# Refining a nanobody interface on a SocA-like Panacea domain

The target is the Antitoxin SocA-like Panacea domain-containing protein from Archaea. Both chains are numbered sequentially as shown.

Target sequence: MYEKDIVAYLLRECGGLHPFHISRIVALLDMKYLEEKGKKLTEVDYQKTPYGFYSNKIPEILNELPVEKVEEEGYKYLKLKDDANLKIELPKEIEEKINELLDEICELSDEELNKRIIQSKYYQML

Starting nanobody, the first parent: QVQLVESGGGLVQVGGSLRLSCVVSGSVFDLIIMGWYRQAPGKRREMVADIIGGVLTFYAGSVKGRFTISRDNAKKTSYLQMNNVKPEDTGVYYCRLEFLDDYWGQGTQVTVSS

The predicted pose of the binder on its target:
């Protein structure tokens, strides 16, 4: 429903993200909505794995966006192309929830972020 | 544990083709980024190609249009199709799996001869 706009919003607000982080942020947003409103925000499906979870949907969404890969001093991430002319249309409520989540997780390492997902009630239901 | 084993390397003539394979073993299902890197003697290891989720690909400028990365999740295998090879493609090719940690194969030699 909003999946493409959410991913584009994340890339714009963060200046670029590794696909690992994108998938985890979307999952955490869905978990927050499920806990608060009884249903997920997105239609993204997740499959449990020994090391966390997997979703084919996130790479498919990224393939529809004007992204480029950047490698800087050992950091690899995806960003929106500088000349991208994207119109991101999200309800203000969703934007506010995303910003709130980003504030909560901004200091987490990759391991801490993945651990939060693995320990969630939603992950246990998979 | 997680192991990556490359195969398909060898001698190939300039302008020829070669297909590299990387089989992932162990209990790994979450294959977020699979990639191929290469290293010539005395040089740094460089990225050749990455594939994310089976659809999103990135290539080094020097191989774009000549090399194709793909994956087969059922076989837990990544492929690098090398076409129209050049002498500068000579080197050891490494498979990489990017997950929480980096996993690397032991490498397979590709030698391009005239």
């Amino acid at each position: 429903m909003y999946e493409k706009d959410i991913v584009a919003y994340l890339l714009r607000e963060c200046g670029g993200l590794h696909p690992f982080h994108i998938s985890r942020i979307v999952a955490l947003l869905d978990m927050k909505y499920l806990e608060e409103k009884g249903k997920k925000l997105t239609e993204v499906d997740y499959q449990k794995t020994p090391y966390g979870f997997y979703s084919n949907k996130i790479p498919e969404i990224l393939n529809e966006l004007p992204v480029e890969k950047v490698e800087e001093e050992g950091y690899k991430y995806l960003k929106l192309k500088d000349d991208a002319n994207l119109k991101i249309e999200l309800p203000k409520e969703i934007e506010e929830k995303i910003n709130e989540l980003l504030d909560e997780i901004c200091e987490l390492s990759d391991e801490e972020l993945n651990k939060r997902i693995i320990q969630s009630k939603y992950y246990q239901m998979l | 544990q997680v192991q990556l084993v490359e195969s398909g390397g060898g001698l190939v003539q300039v302008g020829g083709s070669l297909r590299l394979s990387c089989v992932v073993s162990g209990s790994v299902f979450d294959l977020i980024i699979m990639g191929w890197y290469r290293q010539a003697p005395g040089k740094r290891r460089e990225m050749v190609a990455d594939i994310i989720g089976g659809v999103l690909t990135f290539y080094a400028g020097s191989v774009k249009g000549r090399f194709t990365i793909s994956r087969d999740n059922a076989k837990k295998t990544s492929y690098l199709q090398m076409n129209n090879v050049k002498p500068e493609d000579t080197g050891v090719y490494y498979c990489r799996l990017e997950f929480l940690d980096d996993y690397w194969g032991q490498g397979t030699q590709v030698t391009v001869s005239s």

Every structure and every binding effect described here is computed; none has been measured.

## CDR3 opposite Lys76

The first variant carries one CDR3 change, R96L, and its predicted binding is stronger than the parent's. In the parent, the binder's Arg96 sits close to the target's Lys76, positive charge near positive charge. Leu96 has only a slight contact with that lysine. Relief of the repulsion probably helps, even though the binder's Asp50 loses its salt bridge to Lys76. Elsewhere, the binder's Ile32 now packs against the target's Tyr54, and Val55 against Asn63. R96L is carried forward, and this variant becomes the parent.

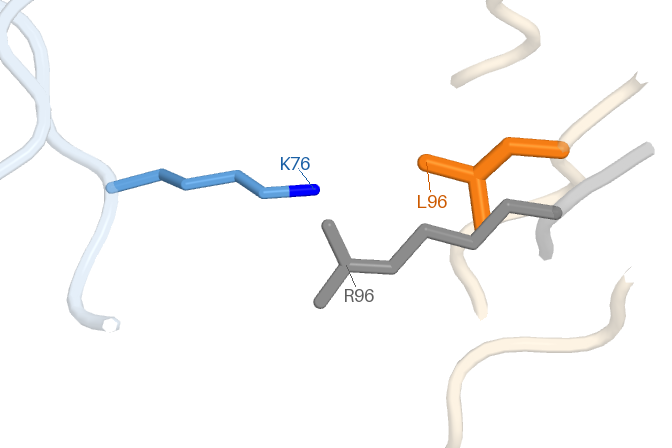
R96L in CDR3, with the old side chain in gray, the new one in orange and the target's Lys76 in blue. Throughout, dashed lines are the polar contacts of just the one model drawn; the text counts only contacts that most of the models share.

## CDR2 along the Pro59–Asn63 helix

In CDR2, the change L56Y gives a large predicted loss. The parent's Leu56 packs against the target's Asn63, on a helix. With Tyr56 the model no longer settles on a confident placement of the binder, so there are no new contacts to interpret. Tyrosine is larger than leucine and carries a polar hydroxyl, and either difference may be poorly tolerated here. The parent is kept.

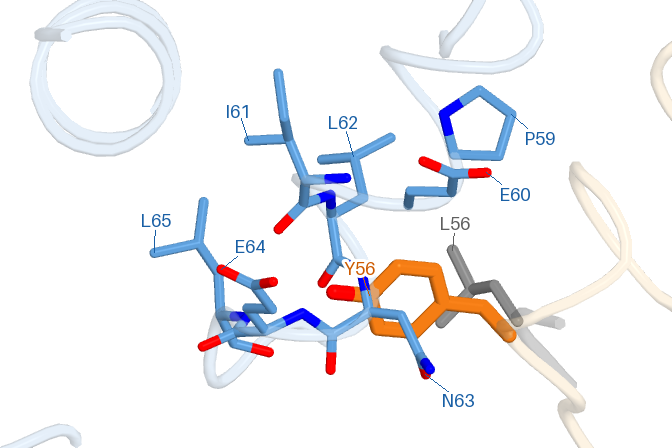
L56Y laid onto the parent's pose, with target residues including Pro59, Glu60, Leu62 and Asn63.

Three positions earlier in the same loop, G53A also leaves predicted binding far weaker. Gly53 has only a light contact with the target's Pro59, so little direct contact is at stake. Yet adding a single methyl group leaves the model without a trustworthy pose. One inference is that this spot has little room for a side chain. The parent stays as it was.

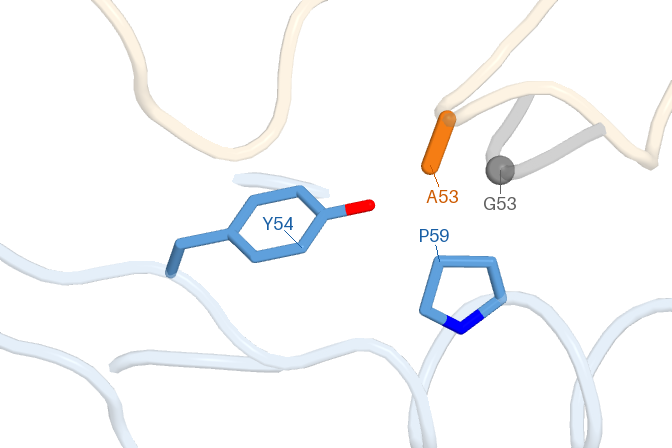
G53A in CDR2, near the target's Tyr54 and Pro59.

The next variant pairs T57I in CDR2 with D102E in CDR3, and predicted binding is stronger. Residue 57 has no steady target contact either before or after. At 102, the parent's Asp only grazes the target's Lys76, whereas Glu102 forms a salt bridge with it. Glutamate keeps the negative charge on a longer side chain, which may explain the new contact. Val55 gives up its packing on Asn63. The two changes were made together, so the gain cannot be assigned to either alone. Both are carried forward in the new parent.

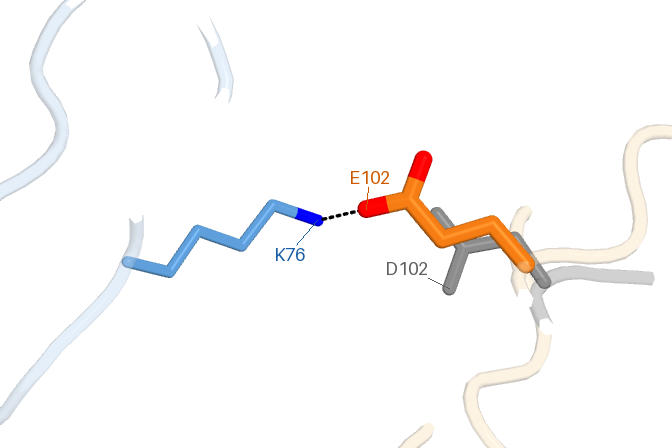
D102E in CDR3, beside the target's Lys76.

I32Y in CDR1 and V55E in CDR2 come next, and together they bring a large predicted loss. The parent's Ile32 packs on the target's Phe20 and Tyr54, but Tyr32 holds no steady contact. Val55 packs on Pro59 and Glu60, while Glu55 places a second negative charge close to Glu60, a likely source of repulsion. The binder's Ile33 also loses Phe20, although Leu100 gains it. How much each change costs is not separated. Neither is kept.

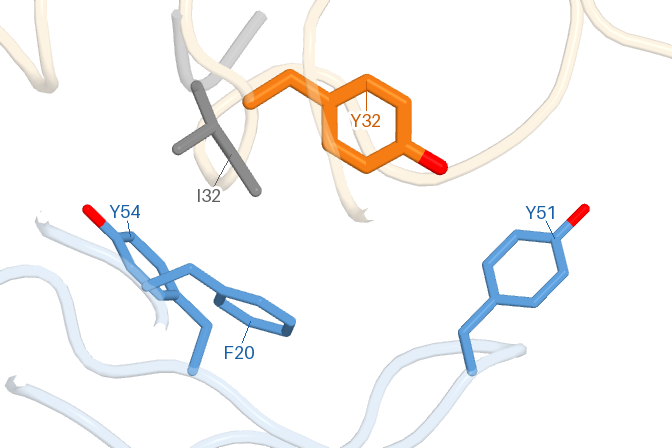
I32Y in CDR1, with the target's Phe20, Tyr51 and Tyr54.

With G53L and V55T, both in CDR2, the variant is again predicted to bind far more weakly. In the parent, Gly53 lightly meets the target's Pro59, and Val55 packs on Pro59 and Glu60. The model finds no reliable pose for the pair. Leucine is much bulkier than glycine, and threonine is close to valine in size but more polar, so either change could be disruptive. The parent is unchanged.

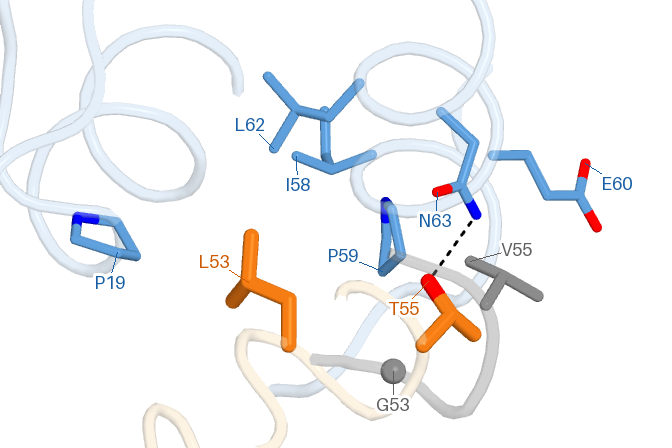
G53L and V55T in CDR2, facing target residues including Pro19, Pro59, Glu60 and Leu62.

## Phe58 against the strands

F58H in CDR2 is combined with E98K in CDR3, and predicted binding falls sharply. The parent's Phe58 packs on four strand residues of the target: Val67, Glu68, Lys69 and Leu78. Its Glu98 hydrogen-bonds to His18 and forms a salt bridge with Lys76. The variant's pose is too uncertain to show what replaces these contacts. Reversing the charge at 98 would be expected to set lysine against Lys76, but the share due to histidine at 58 remains unknown. The parent stands.

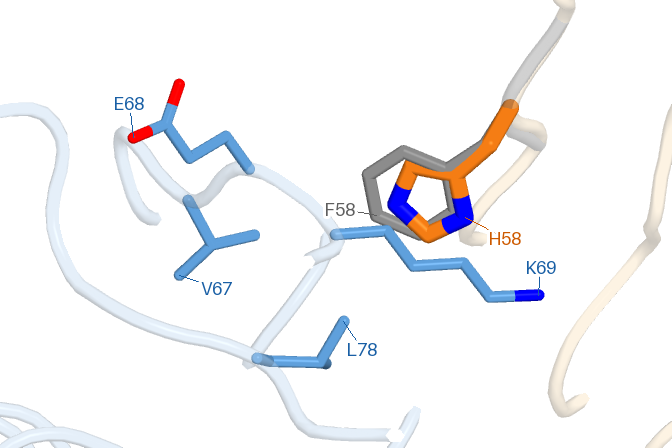
F58H laid onto the parent's pose, with the target's Val67, Glu68, Lys69 and Leu78.

F58L now appears with L96R, which restores the starting arginine in CDR3; predicted binding is much weaker. Leucine at 58 is still hydrophobic but lacks the aromatic ring that packs on Val67, Glu68, Lys69 and Leu78. Arg96 would bring back a positive charge where the parent's Leu96 only lightly meets Lys76. Either could contribute, but no dependable pose emerges to tell them apart. Neither change is adopted.

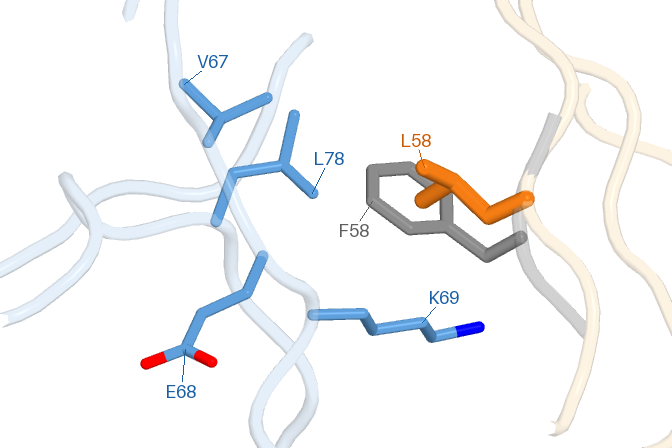
F58L in CDR2, with the target's Val67, Glu68, Lys69 and Leu78.

The variant with F29L in CDR1 and F58W in CDR2 also shows a large predicted loss. In the parent, Phe29 packs on the target's Thr49, and Phe58 covers its patch on the strands. Tryptophan keeps the aromatic character at 58 but is larger, so a size limit there is one possible reason. The model cannot place this binder with confidence, and the pairing leaves the cause open. The parent remains in place.

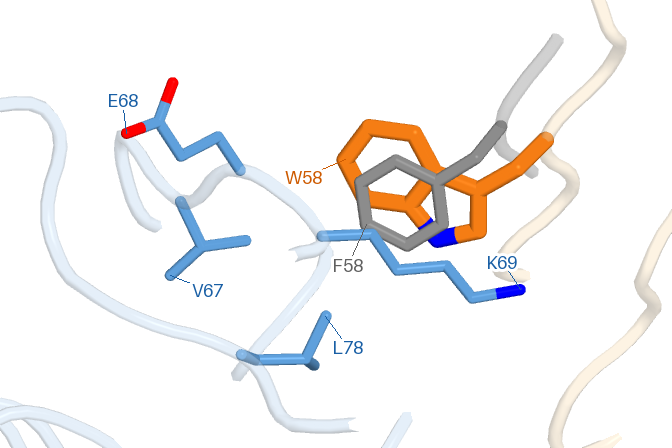
F58W in CDR2, with the target's Val67, Glu68, Lys69 and Leu78.

I33Y in CDR1 joins F58Y in CDR2, and the variant is predicted to bind far less strongly. The parent's Ile33 packs on the target's Phe20, while Phe58 makes the same strand contacts as before. Each change brings in a polar hydroxyl where the parent has a purely hydrocarbon side chain, which may suit these packed positions badly. Without a confident pose, the effects cannot be divided. The parent does not change.

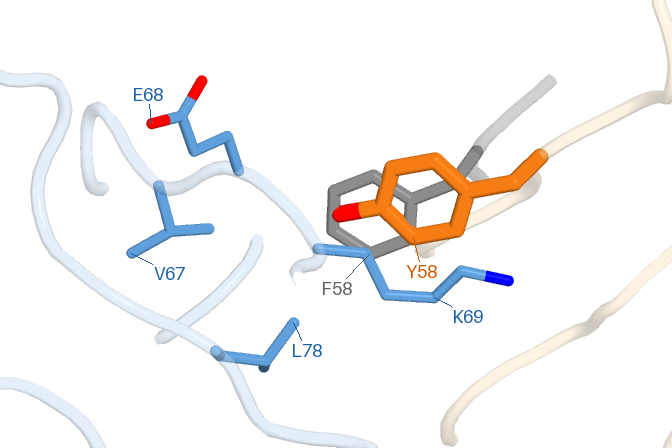
F58Y in CDR2, with the target's Val67, Glu68, Lys69 and Leu78.

## Glu98 and its neighbors

V55L in CDR2 and E98D in CDR3 are both conservative changes, yet the predicted loss is large. Val55 packs on the target's Pro59 and Glu60; Glu98 bonds to His18 and Lys76. Leucine is slightly larger than valine, and aspartate keeps the charge of glutamate on a shorter side chain. The result suggests that size matters at one or both positions, but the model gives no firm pose to show which. Neither change goes forward.

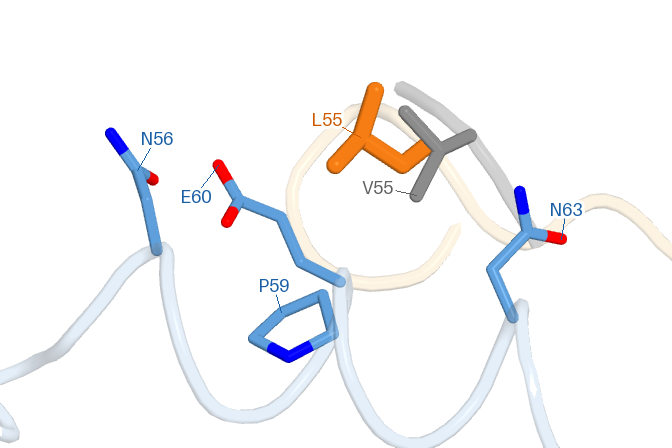
V55L in CDR2, near the target's Asn56, Pro59, Glu60 and Asn63.

In CDR3, the adjacent changes E98Y and F99W make predicted binding much weaker. Tyrosine at 98 lacks the negative charge that pairs with the target's Lys76, a plausible cost. Tryptophan at 99 enlarges the side chain that packs on Tyr51 in the parent. The binder's placement is again unresolved, so the two effects stay entangled. The parent is retained.

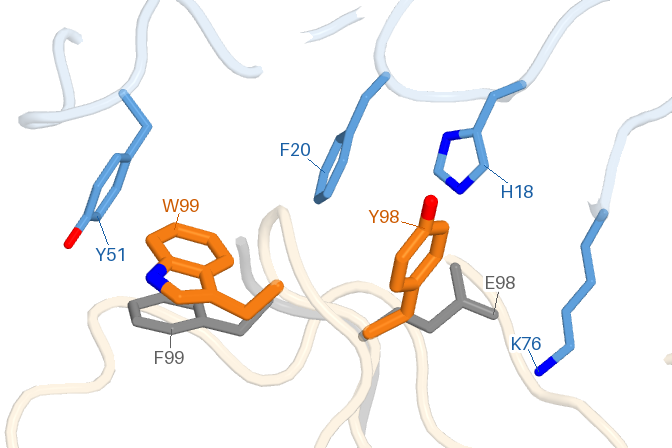
E98Y and F99W in CDR3, with the target's His18, Phe20, Tyr51 and Lys76.

G53F in CDR2 with E102R in CDR3 gives another large predicted loss, this time with contacts that can be read. Phe53 packs on the target's Pro19, Phe20, Pro59 and Leu62, far more than Gly53 reaches. Arg102, however, replaces a salt bridge to Lys76 with a like charge near it, though its side chain does hydrogen-bond to the backbone of Gly74. Other binder residues shift too: Tyr37 loses its hydrogen bond to Lys76, Ile52 its packing on Pro59 and Val55 its packing on Glu60, while Asp50 ends up near the like-charged Glu71. The added packing apparently does not repay these losses. Both changes are set aside.

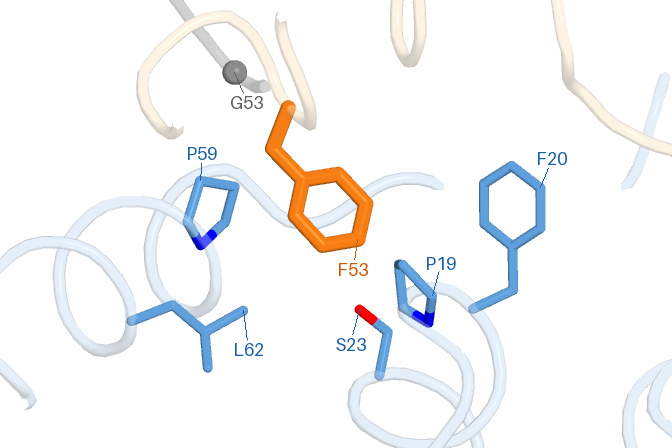
G53F in CDR2, with target residues including Pro19, Phe20, Pro59 and Leu62.

D101P, a single CDR3 change, leaves predicted binding about the same. Asp101 has no steady target contact, and Pro101 only brushes Tyr51. The binder's Glu98 adds a salt bridge to Lys69, but this brings no clear predicted benefit. The change is not carried forward.

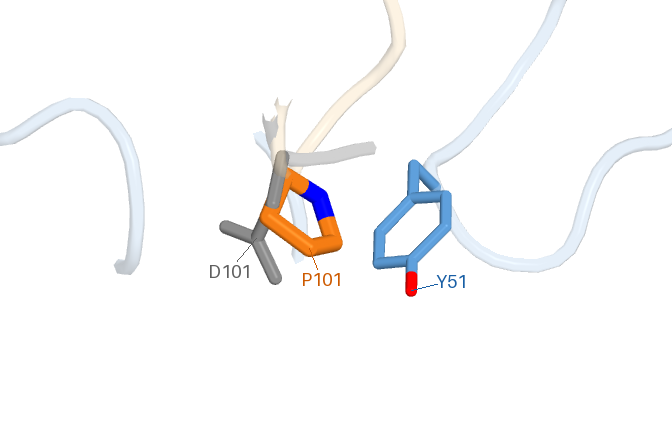
D101P in CDR3, near the target's Tyr51.

## CDR1 and CDR3 around Tyr51

I32T in CDR1 and L100V in CDR3 together make predicted binding weaker, a plain loss. Ile32 packs on the target's Phe20 and Tyr54, and the smaller, more polar Thr32 holds neither. Val100 keeps the packing on Tyr51 that Leu100 had. The binder's Leu31 picks up Gln47 and Tyr54, evidently without making up the difference. The contacts point toward position 32, though the pairing prevents a firm assignment. The parent holds.

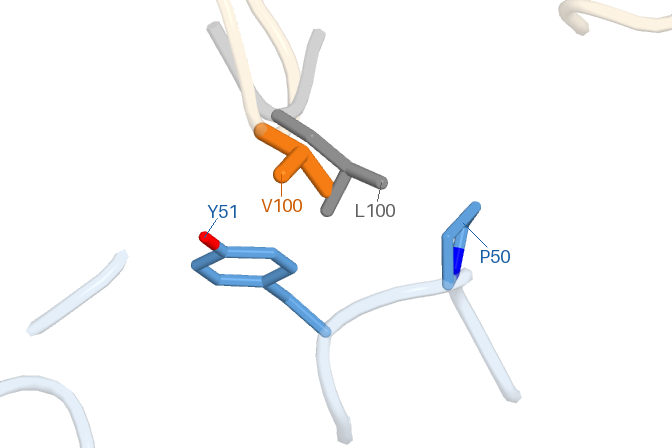
L100V in CDR3, with the target's Pro50 and Tyr51.

For F29Y in CDR1 with D50L in CDR2, predicted binding is far weaker. Phe29 packs on the target's Thr49, and Asp50 both packs on Lys69 and forms a salt bridge with it. Leucine cannot supply that charge, which may account for part of the loss. No confident pose is available to test the idea or isolate the effect of Tyr29. The parent is kept.

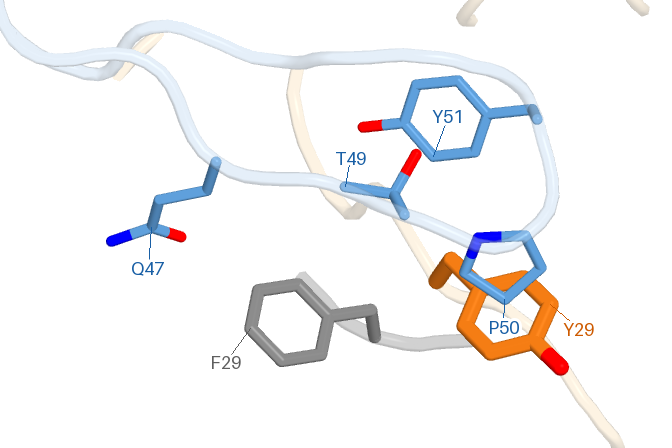
F29Y laid onto the parent's pose, with the target's Gln47, Thr49, Pro50 and Tyr51.

The neighboring CDR3 changes F99L and L100G give stronger predicted binding. Leu99 keeps the packing on the target's Tyr51 that Phe99 had. Gly100 has only slight contact with Phe20 and Tyr51, where Leu100 packed on Tyr51. The contacts therefore do not explain the gain, and neither change can be credited separately. Both are carried into the new parent.

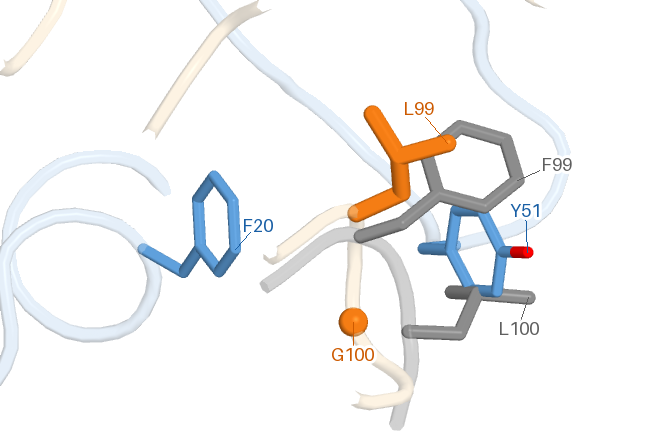
F99L and L100G in CDR3, with the target's Phe20 and Tyr51.

L56M in CDR2 and E98I in CDR3 produce a large predicted loss. In the parent, Leu56 packs on the target's Leu62 and Asn63, while Glu98 holds His18 and Lys76. Methionine remains hydrophobic, but isoleucine removes the charge that pairs with Lys76, a likely cost. The model offers no secure pose, so methionine's part is unclear. The parent is not replaced.

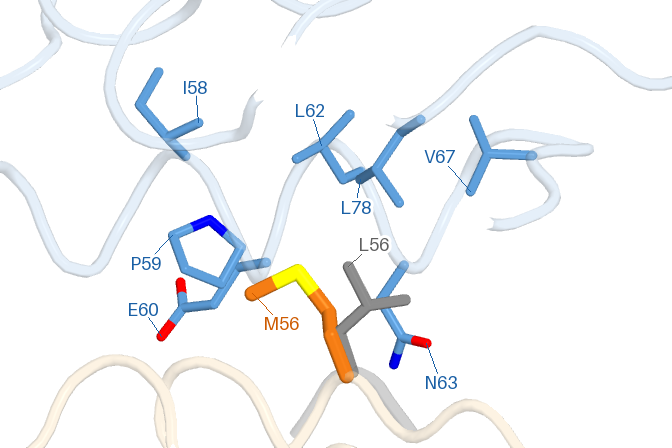
L56M laid onto the parent's pose, with target residues including Pro59, Leu62, Asn63 and Leu78.

F29E, a single change in CDR1, leaves predicted binding essentially unchanged. Phe29 packs on the target's Thr49 and Pro50, while Glu29 has no steady contact. The binder's Ile32 gains packing on Tyr51, which may offset some of what is lost. The parent remains the best design.

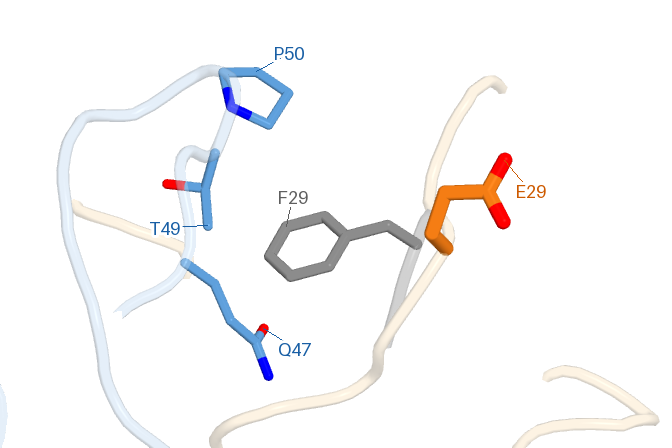
F29E in CDR1, with the target's Gln47, Thr49 and Pro50.

## The final design

The overall best design combines R96L, T57I, D102E, F99L and L100G. Its predicted binding is far stronger than that of the starting nanobody, and its modelled interface is moderately confident.

Final nanobody sequence: QVQLVESGGGLVQVGGSLRLSCVVSGSVFDLIIMGWYRQAPGKRREMVADIIGGVLIFYAGSVKGRFTISRDNAKKTSYLQMNNVKPEDTGVYYCLLELGDEYWGQGTQVTVSS

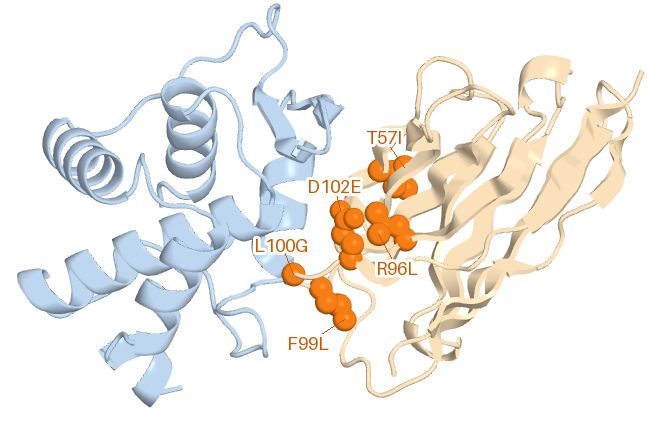
The whole final complex, with the target in pale blue, the binder in pale orange and the side chains that differ from the start as orange spheres.

## What this target wants from a binder

Around the target's Lys76, the predictions favor negative charge. Glu98 appears important: lysine, aspartate, tyrosine and isoleucine there all accompany large losses, though always alongside another change. Glu102 adds a second salt bridge, while Arg96 is best replaced by leucine. Asp50 pairs with Lys69, and its one replacement, also in a pair, fares badly.

Along the helix at Pro59 to Asn63, the predictions favor compact hydrophobic side chains: valine at 55 and leucine at 56. The evidence is clearest against tyrosine at 56, which was tried alone. Position 53 favors glycine. Even alanine alone is costly, and phenylalanine's extra packing comes with a large loss.

On the strands, Phe58 covers Val67, Glu68, Lys69 and Leu78. Histidine, leucine, tryptophan and tyrosine all coincide with large losses, but each was paired, so the case for phenylalanine is strong rather than proven. Isoleucine at 32 and 33 suits the surface near Phe20, again on paired evidence.

Other positions are more forgiving. Phe29 can become glutamate, and Asp101 proline, with little predicted effect. Leucine at 99 with glycine at 100 is favored as a pair, for reasons the contacts do not reveal. Overall, the predictions advise against positive charge near Lys76, negative charge near Glu60 and extra bulk at position 53, and they caution that more contacts do not always mean stronger binding.